# Designing an antibody against a plasmid stabilization protein

The target is a plasmid stabilization protein from Bacteroidota. Its site is mostly helical, with a small strand contribution, and mixes lysines with aromatic and aliphatic side chains.

Target sequence: MGQLKVIWTHKSKEQLKAIFNYYKIASPQAAKNIKDTFLNTASELVFSKQYQQDEIEPEFRRIIISHYKLIYTIEENTIWILRIFDTRKNPQSQITEK

Starting antibody Fv: VH: EVQLVESGGGLVQPGGSLRLSCAASGFTFSDFSMNWVRQAPGKGLEWVGEIKSKLDSYTTHYAESVKGRFTISRDDSKNSLYLQMNSLKTEDTAVYYCARFVSWWDIPVGPGDEDQPWGQGTTVTVSS VL: DIVMTQTPLSLSVTPGQPASISCKSSQSLLPYNYDNDLNWVLQKPGQSPQRLIYEEVFRDSGVPDRFSGSGSGTDFTLKISRVEAEDVGVYYCMQLSGLTTFGQGTKLEIK

The two are predicted to dock like this:
């Protein structure tokens, strides 16, 4: 069993926290649900046999969670969660908000 | 069940040394930062310091009141946290608790990983 | 260091009445400065501290729904809608956004 390890970068943790705080204002339960969805989806990447290439930054992989895009890469035996991008924003902002 | 149990408290003279231990069980100890907190008689809680997990290179941080005198260490193979206290002062008299604090940077992976257990405390008395 | 200031420091409440405890931080705990990681801890007489509320608003398992937390940035509040005898103890706010610090504590007593 080749176990990949999932590590969230400082940037991606900050972005997840910002999303969590956004939802927490209106509904603490919605915030907990979205956090759990992100964490569970990221942890399940270790079991995926296929990874989707990011359309905007092709050197990276992505997965869609709700209207968000989780940007990641695989280096050595580690999945690095790099950024979260809101897909309702202008796609160019993914590049400028790096 | 997640548990933390402190030991090693006792009576010591000013200028002396004492080593506290905290035994952890019921969780993957090596995944978490660990903390020491103290409470002087009749006073509030005061954070003493922390030691990060192996992933964060066991980095330590200390309250200014103890920096240079206290050293936090851990042995992940024994699920144990330690507090070495040197150059003790009467102001160090307190109940010492070990605790596991979970922050956003310690993303939990299993049941009970969101809990913040505290030990029962061990008493240190620094007196002539 | 982030200084946490609680008010009041002592509170005497008739059973069944509400109680409110304020906690202010010396600087914002919001994510772009620090993680907003404000917790409320209760130490009952003769016991170790136990967390009640985490992330400003979430009750720990087994905590009655008469406890609620709110706030963001620098201003945080713990409310008890109907105080009961078992609620006696000292309440601390505790932040994990920077290096951990506690408020001074609020002693809750029953009249």
């Amino acid at each position: 069993m080749g176990q990949l390890k999932v590590i969230w970068t400082h940037k991606s943790k900050e972005q997840l926290k910002a999303i969590f705080n956004y939802y927490k204002i209106a509904s603490p339960q919605a915030a907990k649900n979205i956090k759990d969805t992100f964490l569970n989806t990221a942890s399940e990447l270790v079991f995926s046999k296929q990874y989707q290439q990011d359309e905007i930054e092709p050197e990276f992989r992505r997965i869609i969670i709700s209207h968000y895009k989780l940007i990641y890469t695989i280096e050595e035996n580690t999945i690095w969660i790099l950024r979260i991008f809101d897909t309702r924003k202008n796609p160019q902002s993914q590049i400028t908000e790096k | 069940e997640v548990q933390l149990v402190e030991s090693g408290g006792g009576l010591v003279q000013p200028g002396g040394s004492l080593r506290l231990s905290c035994a952890a069980s019921g969780f993957t100890f090596s995944d978490f930062s660990m903390n020491w907190v103290r409470q002087a008689p009749g006073k509030g809680l005061e954070w003493v310091g922390e030691i990060k997990s192996k992933l964060d290179s066991y980095t330590t941080h200390y309250a200014e009141s103890v920096k240079g005198r206290f050293t936090i260490s851990r042995d992940d193979s024994k699920n144990s946290l330690y507090l070495q206290m040197n150059s003790l002062k009467t102001e160090d008299t307190a109940v010492y608790y070990c605790a596991r604090f979970v922050s956003w940077w310690d993303i939990p992976v299993g049941p009970g990983d969101e809990d913040q257990p505290w030990g029962q405390g061990t008493t240190v008395t620094v007196s002539s | 260091d982030i200084v946490m200031t609680q008010t009041p420091l002592s509170l005497s409440v008739t059973p069944g009445q509400p109680a409110s405890i304020s906690c202010k931080s010396s600087q914002s705990l919001l994510p772009y400065n620090y993680d907003n990681d404000l917790n409320w801890v209760l130490q009952k007489p003769g016991q170790s501290p136990q967390r009640l509320i985490y992330e400003e608003v979430f009750r720990d398992s087994g905590v009655p729904d008469r406890f609620s937390g709110s706030g963001s940035g620098t201003d945080f509040t713990l409310k008890i809608s109907r105080v009961e005898a078992e609620d006696v103890g000292v309440y601390y706010c505790m932040q994990l956004s920077g290096l951990t610090t506690f408020g001074q504590g609020t002693k809750l007593e029953i009249k």

The prefixes H: and L: mark the binder's heavy and light chains, each numbered sequentially, and unprefixed residues belong to the target. Each mutant is made from the current lead, the best design so far. Every structure and binding outcome here is a computational prediction, not a measurement.

## L:Asp35Trp + L:Glu56Trp

Problem: L:Asp35 in CDR-L1 grazes Lys17, and L:Glu56 in CDR-L2 forms a salt bridge with Lys24. Does tryptophan at both positions make the association less stable?

Solution: Yes, predicted association becomes far less stable, and no reliable pose emerges. Trading small acids for bulky rings probably suits these lysines poorly.

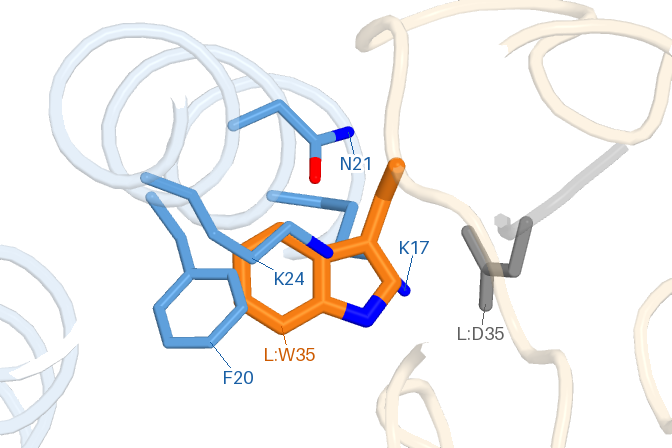
L:Asp35Trp laid onto the earlier pose, with the old side chain gray, the new one orange, and target Lys17, Phe20, Asn21 and Lys24 blue. The close-ups each come from a single predicted structure, whose polar contacts are dashed; a bond that most other predictions lack is treated as absent in the text.

## L:Glu56Asp + L:Val57Ile

Problem: In CDR-L2, L:Glu56 pairs with Lys24, while L:Val57 rests against Lys24 and Pro28. Is a shorter acid beside a larger branched residue an upgrade?

Solution: No, a predicted downgrade, with the pose uncertain. Charge and hydrophobic character are preserved, so side-chain length may matter at one or both positions.

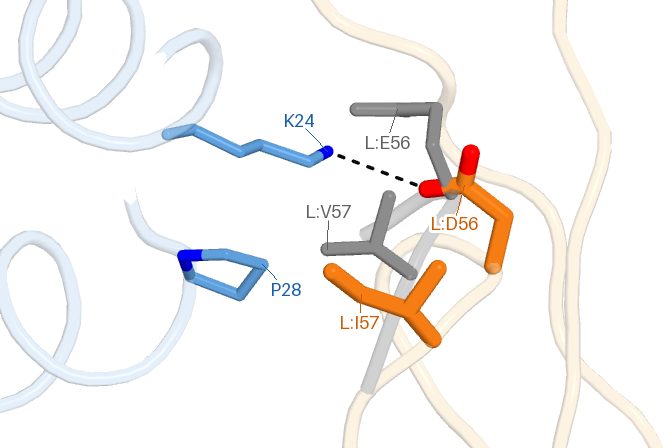
L:Glu56Asp + L:Val57Ile beside Lys24 and Pro28.

## L:Asp35Ser

Problem: L:Asp35 makes only marginal contact with Lys17. Describe how a serine mutant binds compared with the current lead.

Solution: It is expected to bind more weakly and cannot be placed confidently. The acid may help through attraction to nearby lysines, which needs no close packing.

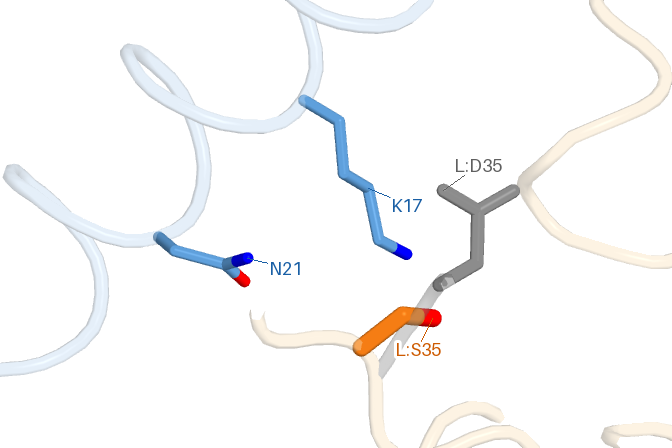
L:Asp35Ser near Lys17 and Asn21.

## H:Ile107Leu + L:Glu55Met

Problem: H:Ile107 in CDR-H3 touches Trp8, Lys13 and Leu39. L:Glu55 in CDR-L2 bridges to Lys17 and Lys24 and lies against Phe20. Do leucine and methionine, respectively, destabilize the association?

Solution: Yes, modelled association becomes less stable, without a dependable pose. Methionine cannot form salt bridges, a plausible cause, though this mutant does not separate the changes.

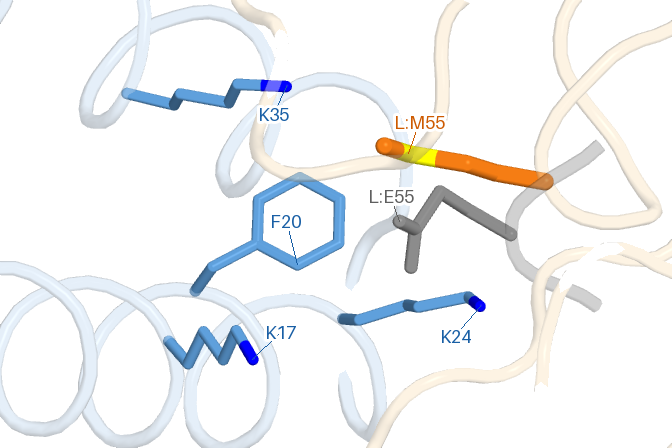
L:Glu55Met among Lys17, Phe20, Lys24 and Lys35.

## L:Val57Phe

Problem: L:Val57 sits against Lys24 and Pro28. Is phenylalanine an upgrade?

Solution: No, a large predicted downgrade. The new contacts are unresolved, but the ring is probably too big for the space valine occupies.

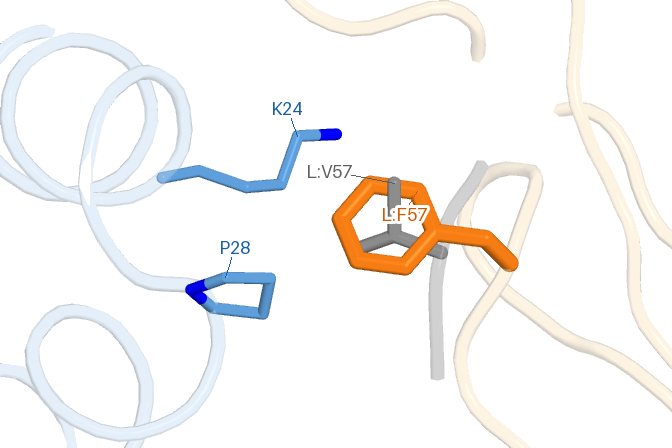
L:Val57Phe next to Lys24 and Pro28.

## H:Leu55Gln

Problem: H:Leu55 in CDR-H2 has no consistent contact with the target. How does a glutamine mutant bind compared with the current lead?

Solution: It is predicted to bind about as well, so the starting design remains the lead. Glutamine only brushes Ile7 and Lys13, suggesting a peripheral position.

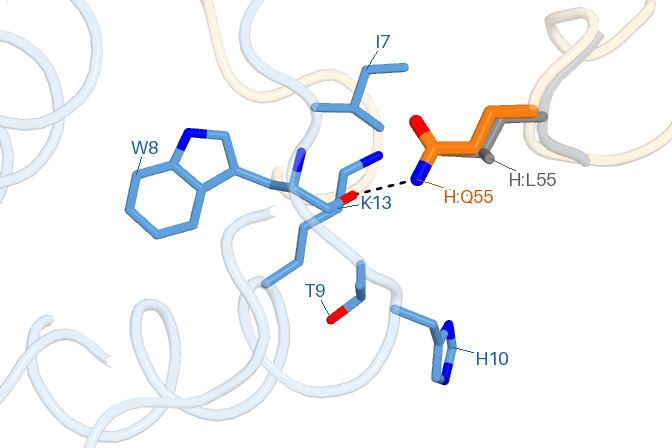
H:Leu55Gln near Ile7, Trp8, His10 and Lys13, with the old binder laid onto the new pose.

## L:Phe58Ile

Problem: L:Phe58 in CDR-L2 lies across Phe20, Lys24, Pro28 and Lys32. Does isoleucine make the association less stable?

Solution: No, computed association becomes more stable, and this mutant becomes the current lead. Isoleucine keeps Phe20, Pro28 and Lys32, while H:Trp104 in CDR-H3 gains a hydrogen bond to the Lys13 backbone. The smaller side chain may let both loops settle better.

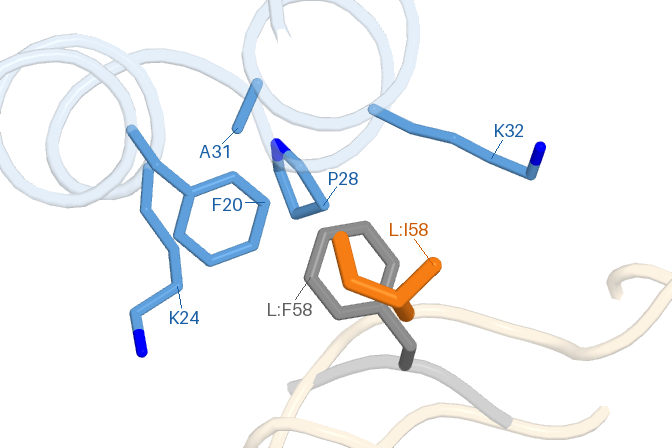
L:Phe58Ile with Phe20, Lys24, Pro28 and Lys32.

## H:Val109Ala + L:Asn33Tyr

Problem: H:Val109 in CDR-H3 skims Val6, Trp8 and Ser43, and L:Asn33 in CDR-L1 has no regular partner. Are alanine and tyrosine an upgrade?

Solution: No, more of a predicted sidegrade, and neither is kept. H:Ala109 meets Val6, L:Tyr33 grazes Glu14, and H:Pro111 gains packing against Asp36, Leu39 and Asn40. L:Ile58 loses Pro28, so gains and losses may cancel.

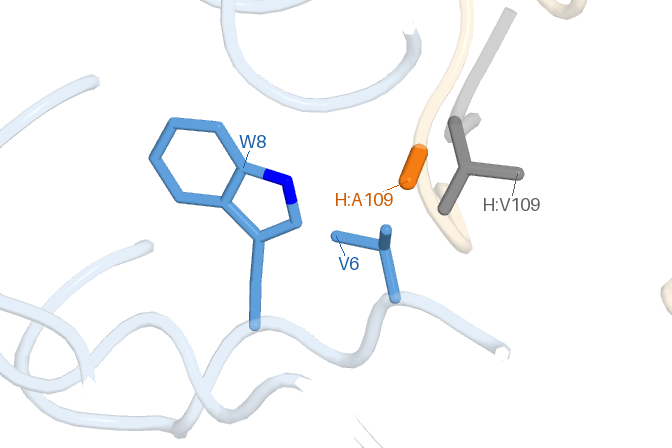
H:Val109Ala beside Val6 and Trp8.

## H:Asp31Gln + H:Pro108Trp

Problem: H:Asp31 in CDR-H1 just reaches Lys5, and H:Pro108 in CDR-H3 just reaches Leu39. Describe binding with glutamine and tryptophan in their places.

Solution: Predicted binding roughly matches that of the current lead, which stays. H:Gln31 makes no lasting contact, while H:Trp108 covers Trp8, Lys13, Leu16 and Leu39. The contacts do not explain why this extra packing brings no net benefit.

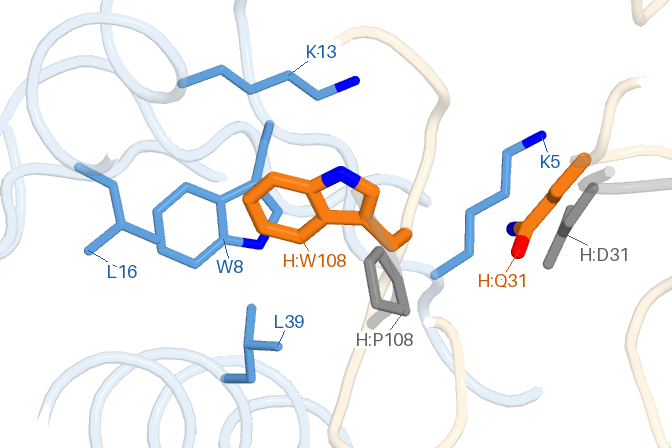
H:Asp31Gln + H:Pro108Trp with Lys5, Trp8, Lys13, Leu16 and Leu39.

## H:Pro108Ala + L:Glu55Asp

Problem: H:Pro108 lightly touches Leu39, while L:Glu55 pairs with Lys17 and Lys24 and contacts Phe20. Do alanine and aspartate make the association less stable?

Solution: Yes, far less stable in the prediction, with no trustworthy pose. Removing proline may loosen CDR-H3, and a shorter acid may miss its partners in this setting, but neither change can be blamed alone.

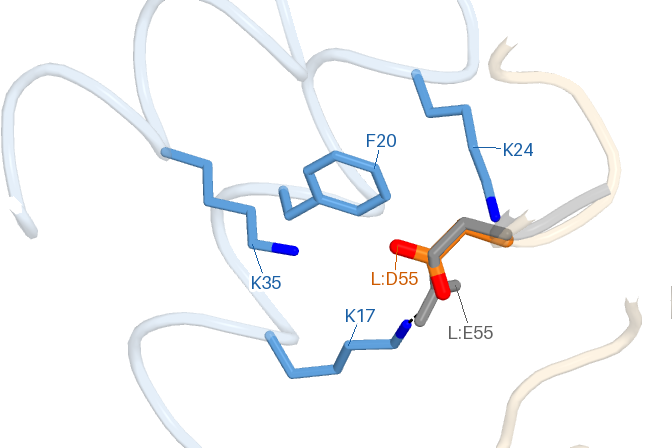
L:Glu55Asp among Lys17, Phe20, Lys24 and Lys35.

## H:Gly110Val + L:Tyr54Leu

Problem: H:Gly110 in CDR-H3 has no settled target contact, and framework residue L:Tyr54 brushes Lys32 and Lys35. Are valine and leucine an upgrade?

Solution: No, a computed downgrade. Neither new residue engages the target steadily, although H:Pro111 gains contact with Asn40. The loop may need glycine's flexibility, or tyrosine may support the interface edge.

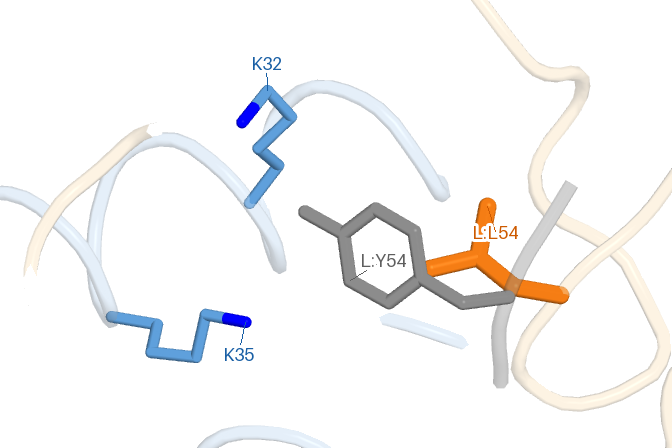
L:Tyr54Leu near Lys32 and Lys35.

## H:Val109Ala + L:Ile58Phe

Problem: H:Val109 skims Val6, Trp8 and Ser43, and L:Ile58 contacts Phe20, Pro28 and Lys32. How does a mutant with alanine and the original phenylalanine bind?

Solution: It is predicted to bind more weakly than the current lead. Phenylalanine keeps isoleucine's partners and alanine has no steady ones, but the pose shifts. H:Trp104 trades its hydrogen bond with Lys13 for one with Lys35, and H:Trp105 moves from His10 toward Trp8 and Leu16. This fits the earlier preference for L:Ile58, though alanine may contribute.

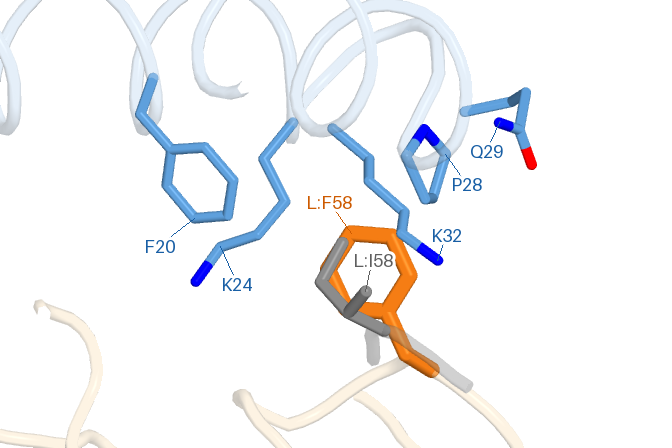
L:Ile58Phe with Phe20, Lys24, Pro28 and Lys32.

## H:Trp104Asp + H:Ile107Glu

Problem: H:Trp104 bonds to the Lys13 backbone and nestles among Lys13, Leu16, Lys17, Phe20 and Lys35. H:Ile107 also touches Lys13. Do acids at both positions destabilize the association?

Solution: Yes, predicted stability falls sharply, and the pose is unresolved. Lysines offer long hydrocarbon stems as well as charge, and acids probably cannot replace the packing against those stems, Leu16 and Phe20.

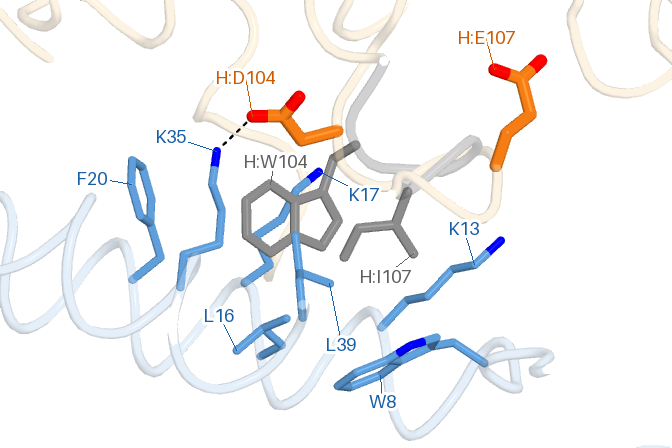
H:Trp104Asp + H:Ile107Glu with Trp8, Lys13, Leu16, Lys17, Phe20 and Lys35.

## H:Trp104Asp + H:Pro111Leu

Problem: H:Trp104 occupies the patch around Leu16 and Phe20, while H:Pro111, further along CDR-H3, grazes Asn40. Are aspartate and leucine an upgrade?

Solution: No, a modelled downgrade. H:Asp104 forms a salt bridge with Lys35, and H:Leu111 skims Asp36, Leu39 and Asn40. H:Trp105 leaves His10, Lys13 and Glu14 for Leu16, Lys17 and Phe20, suggesting that the vacated patch favors a large ring.

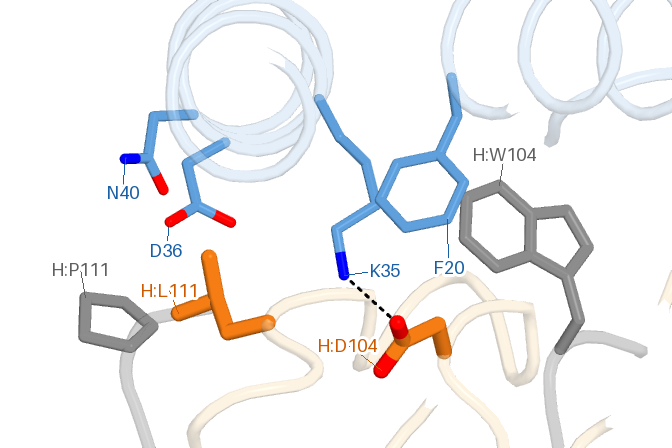
H:Trp104Asp + H:Pro111Leu near Phe20, Lys35, Asp36 and Asn40, with the old binder laid onto the new pose.

## H:Ile107Leu + H:Pro111Ala

Problem: H:Ile107 rests on Lys13, and H:Pro111 grazes Asn40. Describe how the mutant with leucine and alanine binds compared with the current lead.

Solution: It is expected to bind more tightly, and both changes carry forward. H:Leu107 makes a backbone hydrogen bond with Lys13, H:Ala111 meets Leu39, and H:Pro108 meets Trp8. An unfavorable approach of H:Glu114 to Asp36 disappears, as does packing of L:Asp35 on Lys17 and L:Ile58 on Pro28. Together, the changes probably reseat CDR-H3.

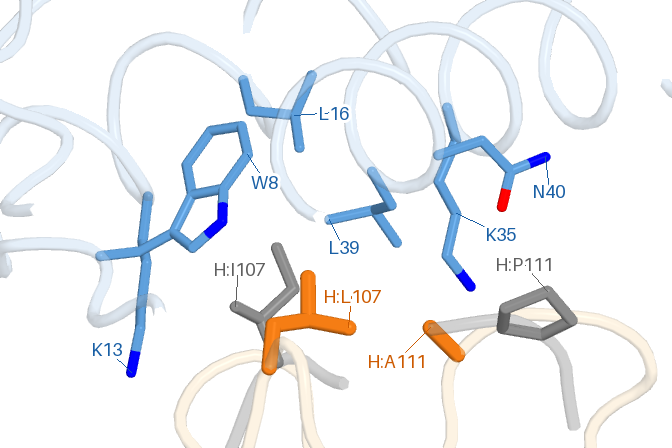
H:Ile107Leu + H:Pro111Ala with Trp8, Lys13, Leu39 and Asn40.

## H:Trp105Asp + L:Glu55Asp

Problem: H:Trp105 lies against His10, Lys13 and Glu14, with a backbone hydrogen bond to Lys13. L:Glu55 bridges to Lys17 and Lys24, touches Phe20 and has a backbone hydrogen bond to Lys24. Does aspartate at both positions make the association less stable?

Solution: No, predicted association becomes more stable, giving a new current lead. H:Asp105 keeps the backbone bond, and L:Asp55 keeps Phe20 but pairs with Lys35. L:Glu56 picks up Lys17, L:Asp35 hydrogen bonds to Asn21, and H:Leu107 reaches Lys35. The acids may now be better distributed among the lysines. L:Glu55Asp fares badly alongside H:Pro108Ala in an earlier lead, so accompanying residues evidently matter.

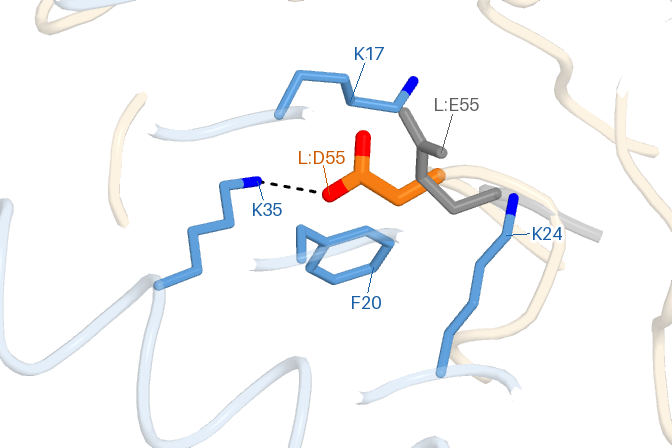
L:Glu55Asp with Lys17, Phe20, Lys24 and Lys35.

## H:Val109Ala + L:Asp55Glu

Problem: H:Val109 now has no persistent contact, and L:Asp55 touches Phe20 and pairs with Lys35. Are alanine and a restored glutamate an upgrade?

Solution: No, a predicted downgrade. Alanine stays uninvolved, while glutamate returns to Lys17 and Lys24. H:Trp104 loses its hold on Lys13, and H:Leu107 loses Lys35. This suggests that aspartate suits the present arrangement, although its effect is not isolated.

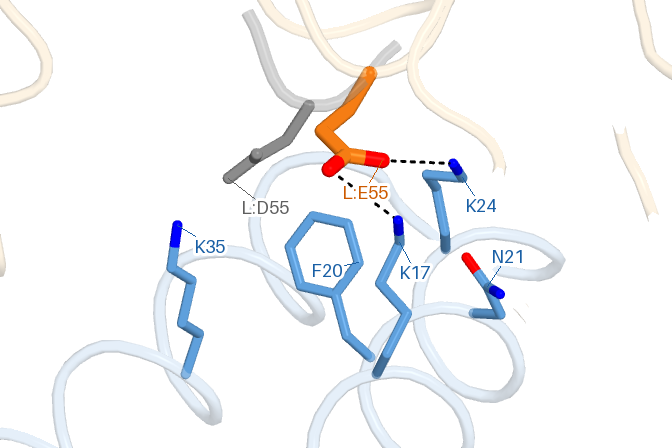
L:Asp55Glu among Lys17, Phe20, Asn21, Lys24 and Lys35.

## L:Tyr32Asp + L:Asn33Tyr

Problem: In CDR-L1, L:Tyr32 leans on His10, and L:Asn33 lacks a steady partner. How does a mutant with aspartate and tyrosine, respectively, bind?

Solution: It is modelled to bind much as the current lead does and is not adopted. L:Asp32 lets go of His10 while L:Tyr33 settles against Glu14, plausibly an even exchange.

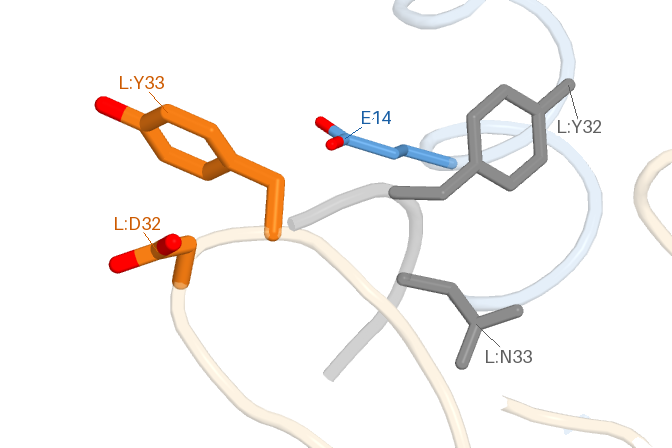
L:Tyr32Asp + L:Asn33Tyr near Glu14, with the old binder laid onto the new pose.

## What this target wants from a binder

The best design carries H:Trp105Asp + H:Ile107Leu + H:Pro111Ala + L:Glu55Asp + L:Phe58Ile. It is predicted to be far better than the start, with a confidently modelled interface.

Final sequence: VH: EVQLVESGGGLVQPGGSLRLSCAASGFTFSDFSMNWVRQAPGKGLEWVGEIKSKLDSYTTHYAESVKGRFTISRDDSKNSLYLQMNSLKTEDTAVYYCARFVSWDDLPVGAGDEDQPWGQGTTVTVSS VL: DIVMTQTPLSLSVTPGQPASISCKSSQSLLPYNYDNDLNWVLQKPGQSPQRLIYDEVIRDSGVPDRFSGSGSGTDFTLKISRVEAEDVGVYYCMQLSGLTTFGQGTKLEIK

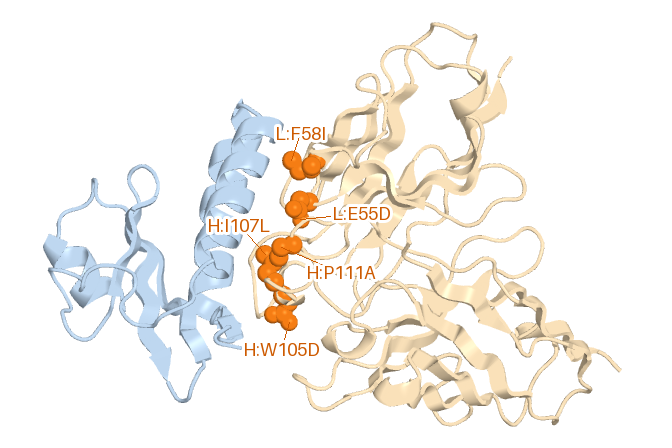
The final complex, with the target pale blue, the binder pale orange and side chains that differ from the start as orange spheres.

In CDR-H3, the predictions favor a large aromatic anchor, H:Trp104, lying against Leu16, Phe20 and the surrounding lysines and bonding to the Lys13 backbone. H:Asp105 and H:Leu107 add backbone hydrogen bonds with Lys13, while the nonpolar H:Leu107, H:Pro108 and H:Ala111 cover Leu39 and Trp8.

In the light chain, they favor acids near the lysines: L:Asp55 for Lys35, L:Glu56 for Lys17 and Lys24, and L:Asp35 nearby at Asn21. Compact branched side chains, L:Val57 and L:Ile58, suit the surface around Phe20 and Pro28.

Single changes argue against phenylalanine in place of L:Val57 or L:Ile58, and against serine in place of L:Asp35. Paired changes argue, less directly, against removing the CDR-L2 acids or replacing H:Trp104 with an acid. Added bulk brings no predicted gain in these mutants, so the favored design keeps its tryptophan anchor and surrounds it with modest hydrophobic residues and well-placed acids.